User: What chemical problem does this site on the PH domain-containing protein from Timquatrovirus pose?

Advisor: It mixes aliphatic and aromatic side chains on a helix and strands with loops bearing prolines and polar groups. A binder has to cover the greasy parts without leaving buried polar atoms unpaired. Every structure and binding effect discussed here is computed, not measured.

User: The target is: MSDPDDDYTFCVYYEGQPVPGGPWQPYVAVAPSLADAEQWVELLAAAVDGNPYVRNLTVGYAPKLTWQPWPPGDG

The starting binder is: NNAEADRRELRSIVRERRSTFREIGEGKVKTEEDKEEALRRLDRLIERLTKLVEANGGSPKLKLLLEVLKANTDAFRRE

Modelled complex:
């Protein structure tokens, strides 16, 4: 049984307009799990409903990162 | 208990925040006096949510909501 949290990092993704009429900016808040990301999106969706300064709120995902020490051994 | 009280407080904060911004989006905030009142309501919500974050050990979920509320309030203030 594969667990999405084994292969991916999940986040809350949304776009905000910090200056009215200005450019929309992407924001990412990394969550500890898919379940948490879903829960956080649900909470935010309720809170921002009808809000003109937030759009495109969703769960985002990316492959888990593998960290290596700096500097790299060959370069 | 404290966890149930915190959940009730969170639901109340979310509901009032949604209501306030819905009024703004529906054009019900027309005068400078209306805007000042809406900002006072939003600032009180920021204070309440800040206390809730502190009471819950800096919960990342609640911190995210707080940051969004602050940013949206700041955007409205600049309006």
């Amino acid at each position: 049984m594969s667990d999405p949290d084994d292969d991916y990092t999940f986040c809350v993704y949304y776009e905000g307009q910090p200056v009215p009429g200005g450019p929309w900016q992407p924001y990412v808040a990394v969550a500890p799990s898919l379940a948490d990301a879903e829960q956080w999106v649900e909470l935010l969706a309720a809170a921002v409903d009808g809000n003109p300064y937030v759009r495109n709120l969703t769960v985002g995902y990316a492959p888990k990162l593998t960290w290596q020490p700096w500097p790299p051994g060959d370069g | 208990n404290n966890a149930e009280a915190d959940r009730r407080e969170l639901r109340s904060i979310v509901r009032e925040r949604r209501s306030t911004f819905r009024e703004i989006g529906e054009g019900k905030v027309k005068t400078e006096e209306d805007k000042e009142e809406a900002l006072r309501r939003l600032d009180r919500l920021i204070e309440r949510l800040t206390k809730l974050v502190e009471a819950n050990g800096g919960s990342p979920k609640l911190k995210l909501l707080l940051e969004v509320l602050k940013a949206n309030t700041d955007a409205f203030r600049r309006e």

Imagine a binder with isoleucine in place of Val14 and valine in place of Glu47. How does its affinity compare?

Advisor: Predicted affinity is much higher. On the binder's first helix, Val14 touches target Ala46 and Ala47; isoleucine, one carbon larger, also reaches Leu43. Binder position 47, on the second helix, has no steady target contact either way. Fuller hydrophobic packing is a plausible cause, though the swaps come together. Both enter the working design.

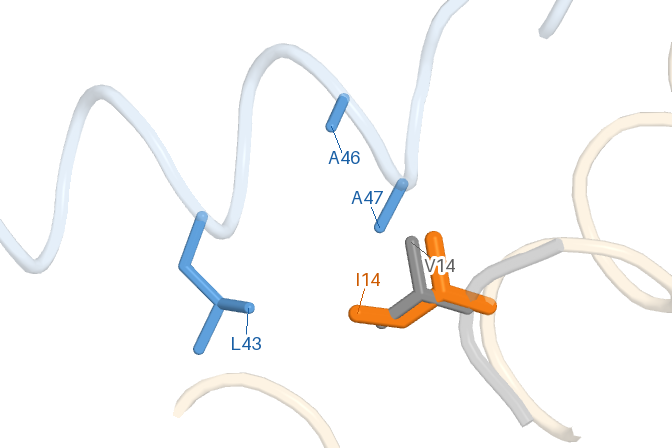
Isoleucine (orange) in place of Val14 (gray), beside target Leu43, Ala46 and Ala47 (blue). The close-ups each come from a single predicted structure, whose polar contacts are dashed; only those that persist from model to model count as bonds in the text.

User: Assume tyrosine in place of Phe21 and isoleucine in place of Phe76. Does binding drop?

Advisor: Yes, it is predicted to drop sharply. Binder Phe21 lies against target Asn51 and Tyr53, and Phe76, on the third helix, also meets Tyr53. An added hydroxyl or a lost ring could disturb that cluster, but the candidate has no reliable placement to inspect. Both phenylalanines stay.

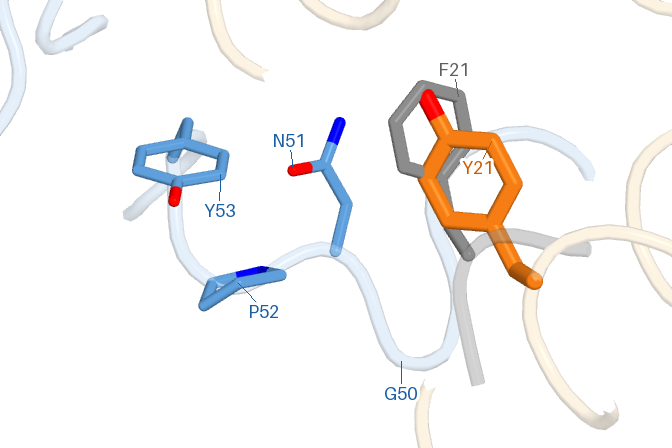
Tyrosine in place of Phe21, near target Asn51 and Tyr53.

User: Do aspartate in place of Ser59 and methionine in place of Lys61 cost us anything?

Advisor: Yes, much of the predicted binding. Binder Ser59 is a loop residue without steady target contact, while Lys61 rests on target Trp40 and Leu43. Methionine should suit such neighbors, so these contacts don't explain why the complex becomes uncertain. Neither swap is kept.

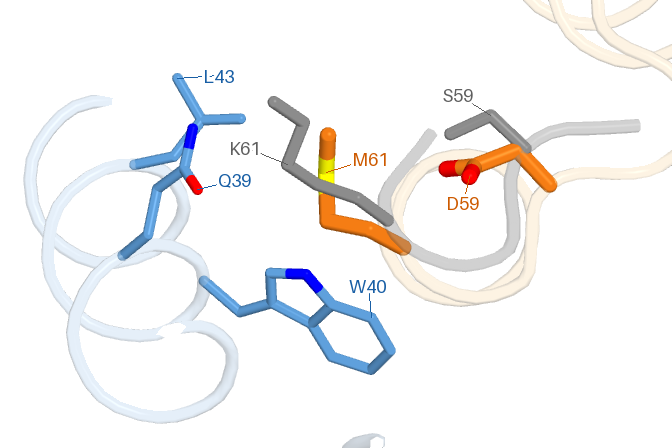
Methionine in place of Lys61 and aspartate in place of Ser59, with target Trp40 and Leu43.

User: Would valine in place of Ile14, with methionine in place of Lys61, improve the working design?

Advisor: No, it is a large predicted setback, with no trustworthy binding arrangement. Both binder positions touch target Leu43, and valine may give up that reach, as in the starting design. The methionine could also contribute. The working design stands.

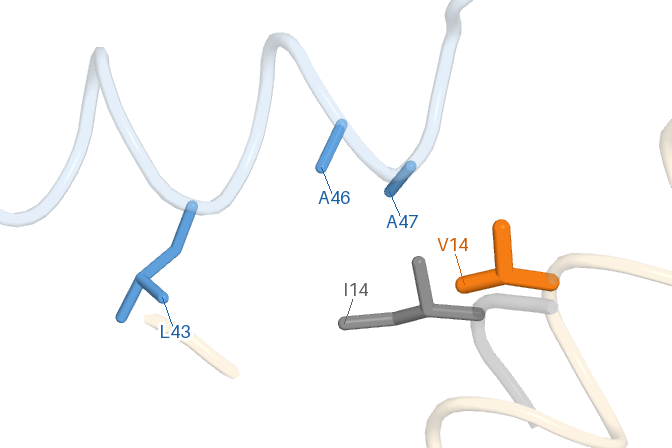
Valine in place of Ile14, beside target Leu43, Ala46 and Ala47.

User: How does a candidate with glutamate in place of Arg78 and valine in place of Glu79 compare?

Advisor: Its computed affinity is far lower. At the binder's tail, Arg78 hydrogen-bonds to the backbone of target Pro18, Glu79 hydrogen-bonds to Tyr53, and both touch Pro20. No dependable pose emerges, but the new side chains cannot play the same donor and acceptor roles, which may matter. Both are dropped.

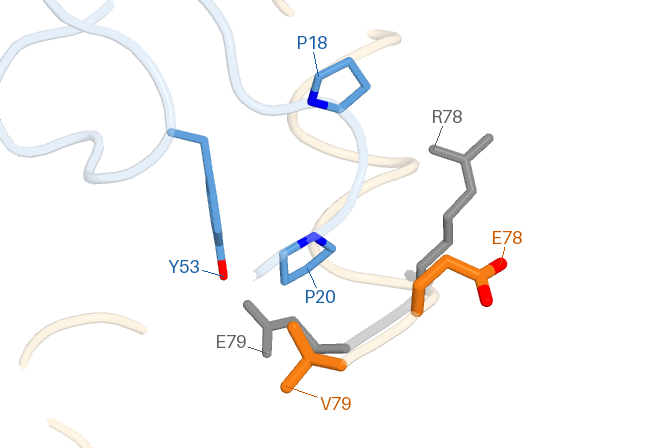
Glutamate in place of Arg78 and valine in place of Glu79, near target Pro18, Pro20 and Tyr53.

User: With methionine in place of Lys61 and valine in place of Ala75, does binding fall?

Advisor: No, it is predicted to rise greatly, and this becomes the working design. On the third helix, Ala75 touches only target Tyr53, whereas valine also reaches Pro18 and Pro20, plausibly filling space among their rings. Met61 keeps lysine's contacts with target Trp40 and Leu43, without the charge.

Elsewhere, binder Ile24 gains target Tyr53, binder Leu65 gains target Leu43 and Leu44, and binder Arg17 loses its hydrogen bond to the backbone of target Ala47. Since methionine also appears in two losing candidates, valine is the likelier driver, though it is never tested alone.

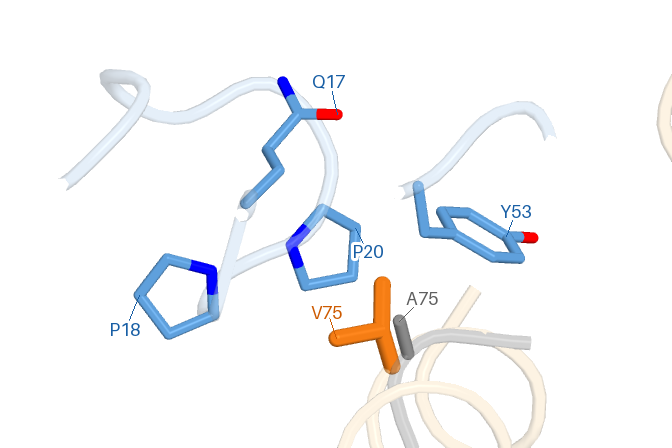
Valine in place of Ala75, with target Pro18, Pro20 and Tyr53.

User: Is there a price for lysine in place of Arg18 and tyrosine in place of Arg22?

Advisor: Yes, a heavy predicted loss. On the first helix, Arg18 hydrogen-bonds to the backbone of target Ala46 and lies against Asp49, which forms a salt bridge with binder Arg22. Tyrosine lacks the charge and lysine has a different hydrogen-bonding geometry, possibly explaining the unresolved complex. The arginines remain.

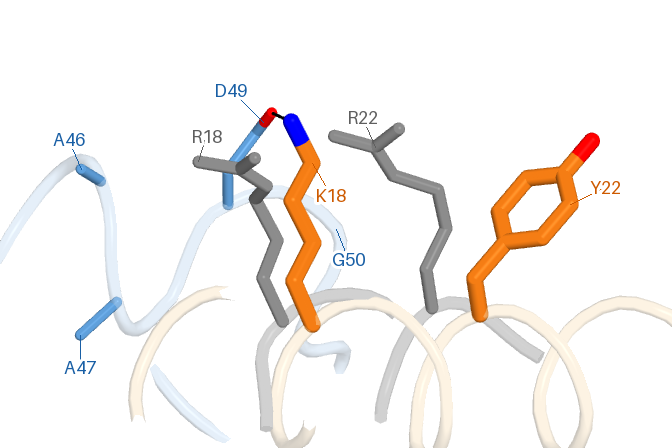
Lysine in place of Arg18 and tyrosine in place of Arg22, near target Ala46 and Asp49.

User: Would tryptophan in place of Phe21 and tyrosine in place of Ile24 be an improvement?

Advisor: No, the prediction is a severe setback. Both binder residues contact target Tyr53, and Phe21 also meets Asn51. Enlarging both may crowd that loop, though the modelled placement is too uncertain to tell. Neither carries forward.

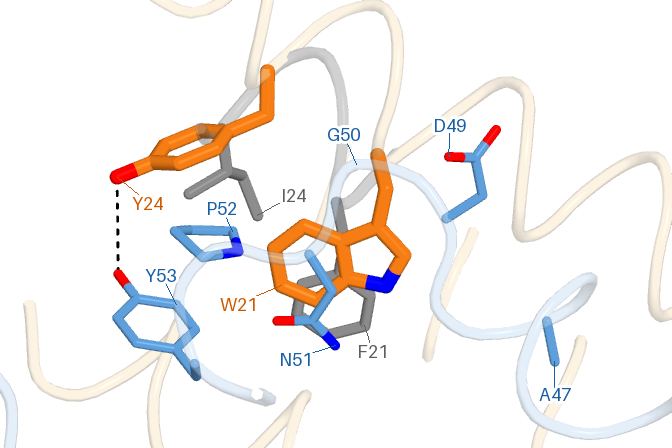
Tryptophan in place of Phe21 and tyrosine in place of Ile24, around target Asn51 and Tyr53.

User: Picture tyrosine in place of Met61 and isoleucine in place of Phe76. Where does affinity land?

Advisor: Far below the working design's, by prediction, with no settled pose. A rigid ring may fit target Trp40 and Leu43 less well than methionine does. However, isoleucine at binder position 76, beside target Tyr53, is shared with an earlier losing candidate and could be enough. We keep neither.

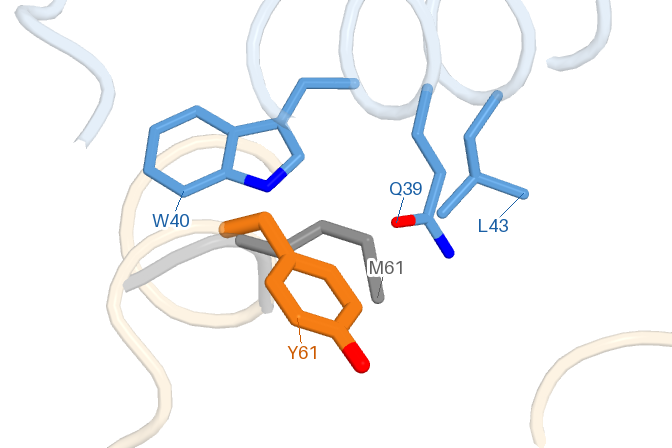
Tyrosine in place of Met61, laid onto the earlier design's pose, near target Trp40 and Leu43.

User: Suppose phenylalanine in place of Arg17 and alanine in place of Met61. Does binding weaken?

Advisor: No, it is predicted to stay about level. Binder Phe17 touches target Ala47 as arginine does, while Ala61 keeps target Trp40 but loses Leu43. Binder Arg18 picks up target Ala47, and binder Arg22 gains a hydrogen bond to the backbone of target Asp49. Either both positions are tolerant or the effects cancel. The working design is unchanged.

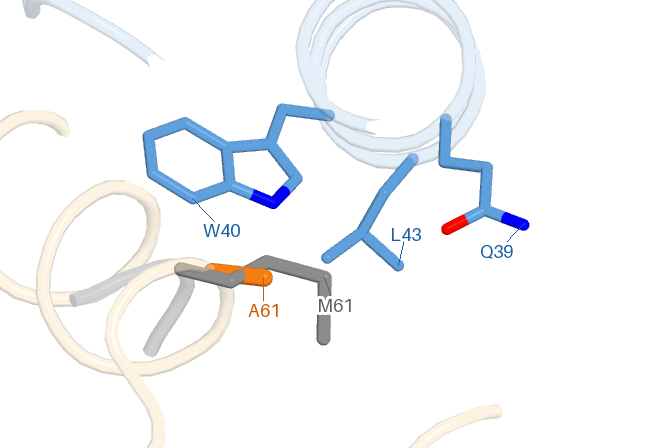
Alanine in place of Met61, beside target Trp40 and Leu43.

User: Do we lose anything with phenylalanine in place of Met61 and arginine in place of Leu65?

Advisor: Yes, predicted binding falls steeply, and the candidate cannot be placed reliably. Binder Leu65 nestles against target Leu43 and Leu44, where burying a charge would probably be costly. The new ring near target Trp40 might also fit poorly. Both swaps are set aside.

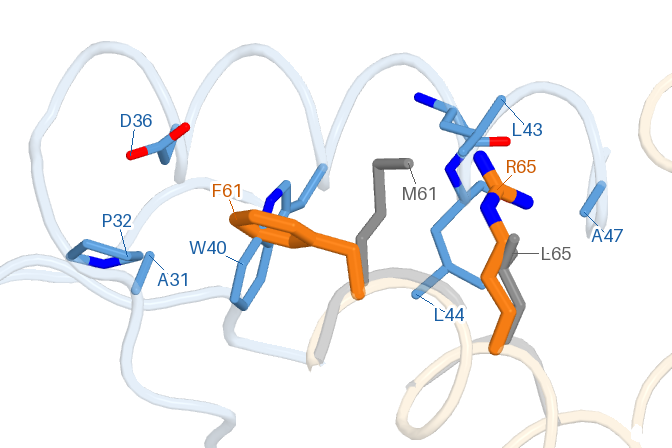
Phenylalanine in place of Met61 and arginine in place of Leu65, laid onto the earlier design's pose, near target Trp40, Leu43 and Leu44.

User: Would phenylalanine in place of Leu10 and methionine in place of Phe76 move us forward?

Advisor: No, it is a long step back in the predictions, leaving the pose in doubt. Binder Leu10 only grazes target Leu43, so its contact explains little. Removing the Phe76 ring from target Tyr53 may be the trouble. The working design holds.

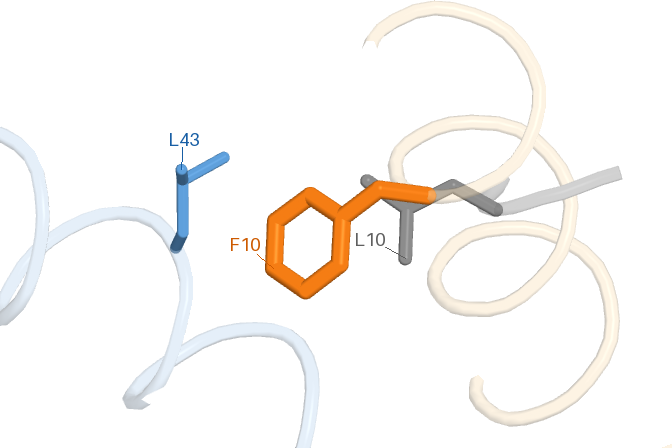
Phenylalanine in place of Leu10, near target Leu43.

User: What about glutamine in place of Arg18 and tyrosine in place of Phe76?

Advisor: Expected affinity is much lower, with no clear binding arrangement. Glutamine is shorter and uncharged, so it may miss arginine's contacts with target Ala46 and Asp49. Tyrosine retains a ring beside target Tyr53 but adds a hydroxyl to accommodate. Neither is adopted.

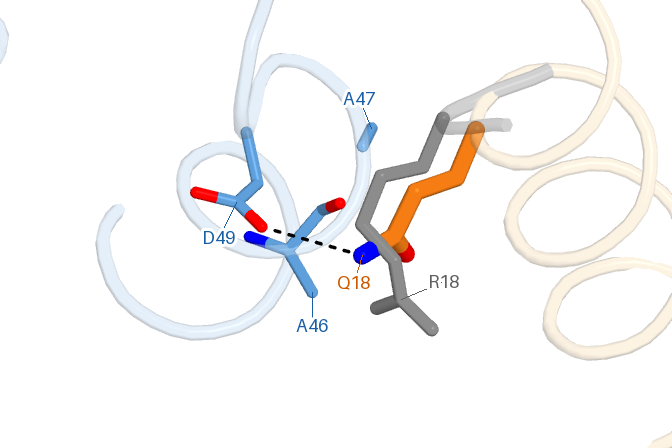
Glutamine in place of Arg18, near target Ala46 and Asp49.

User: Assume leucine in place of Arg18 and glutamine in place of Pro60. Does binding decline?

Advisor: Yes, the computed decline is large, and the pose is unreliable. Leucine's side chain cannot hydrogen-bond to target Ala46. Glutamine, meanwhile, removes the proline ring that sits on target Trp40 at the start of the binder's third helix. Either could hurt, and both are discarded.

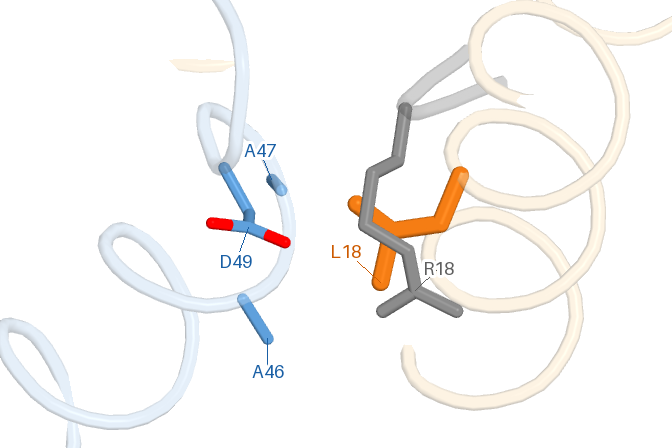
Leucine in place of Arg18, near target Ala46 and Asp49.

User: Do methionine in place of Phe21 and isoleucine in place of Leu64 carry a cost?

Advisor: Yes, a big predicted one, with no convincing complex. Binder Leu64 fits against target Val12, Ala29 and Leu44, and isoleucine's earlier branching may not suit that space. Methionine also removes the ring beside target Asn51 and Tyr53. The working design stays.

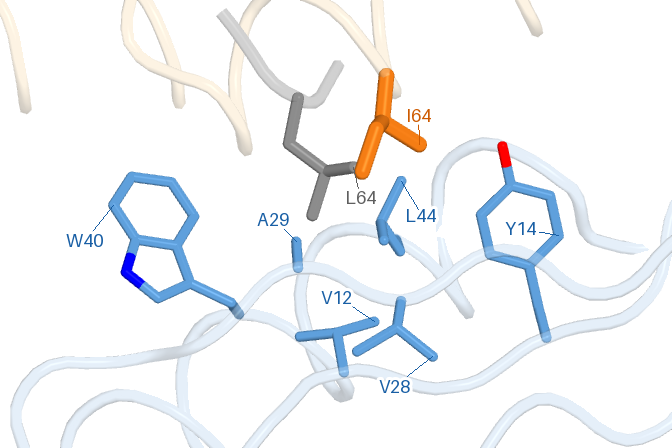
Isoleucine in place of Leu64, among target Val12, Ala29 and Leu44.

User: Would histidine in place of Arg22 and isoleucine in place of Met61 give a better binder?

Advisor: No, one predicted to be far worse. Mostly neutral histidine probably forfeits the salt bridge to target Asp49, and branched isoleucine may sit awkwardly against target Trp40 and Leu43. Without a dependable pose, both remain guesses. Neither swap is taken.

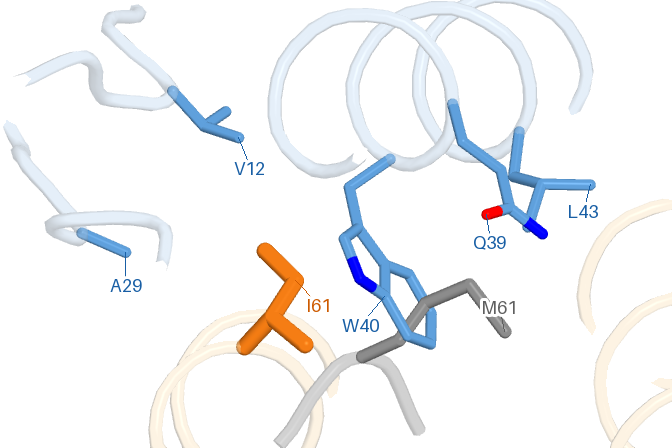
Isoleucine in place of Met61, beside target Trp40 and Leu43.

User: Imagine methionine in place of both Leu10 and Phe21. How does affinity compare?

Advisor: It is predicted to be much lower, again with uncertain placement. Binder Leu10 hardly reaches target Leu43, so suspicion falls on the ring lost beside target Asn51 and Tyr53, though this pairing cannot prove it. The working design is retained.

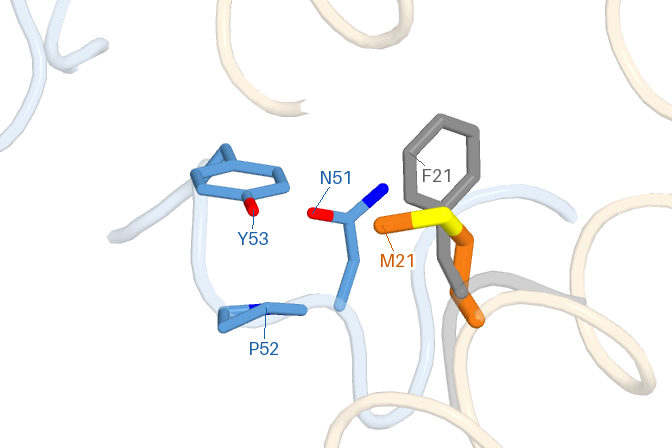
Methionine in place of Phe21, laid onto the earlier design's pose, near target Asn51 and Tyr53.

User: Which design comes out best overall?

Advisor: The one carrying Ile14, Val47, Met61 and Val75, with a confidently modelled interface and far better predicted binding than the start: NNAEADRRELRSIIRERRSTFREIGEGKVKTEEDKEEALRRLDRLIVRLTKLVEANGGSPMLKLLLEVLKANTDVFRRE

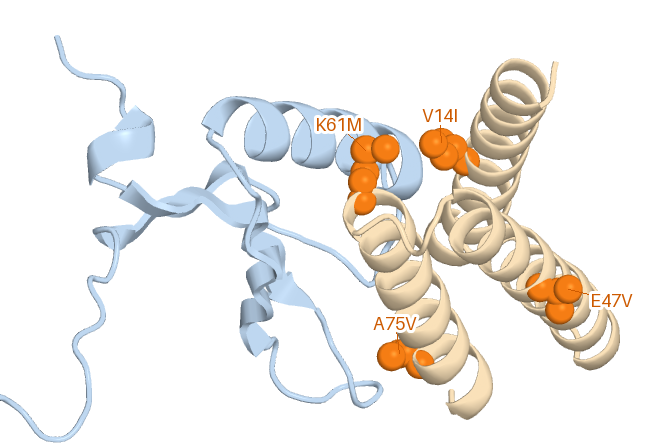
The final complex, target pale blue and binder pale orange, with side chains that differ from the start as orange spheres.

User: So what does this target want from a binder?

Advisor: The predictions favor snug aliphatic packing on the target's helix and strands, from binder Ile14, Leu64, Leu65 and Val68, with Pro60 against target Trp40. Binder position 61 can hold methionine, or alanine alongside Phe17.

Around target Tyr53, they favor binder Phe21, Ile24 and Phe76, with Val75 extending to the target's prolines and Arg78 and Glu79 alongside. Polar support comes from binder Arg18 and Arg22 near target Asp49, and from binder Asn72 and Glu79, which hydrogen-bond to target Asn51 and Tyr53 respectively.

They disfavor replacing either phenylalanine, giving up Arg18 or Arg22, putting a charge at binder position 65, or placing aromatic or branched side chains at 61. All these swaps come in pairs, so each individual warning is an inference.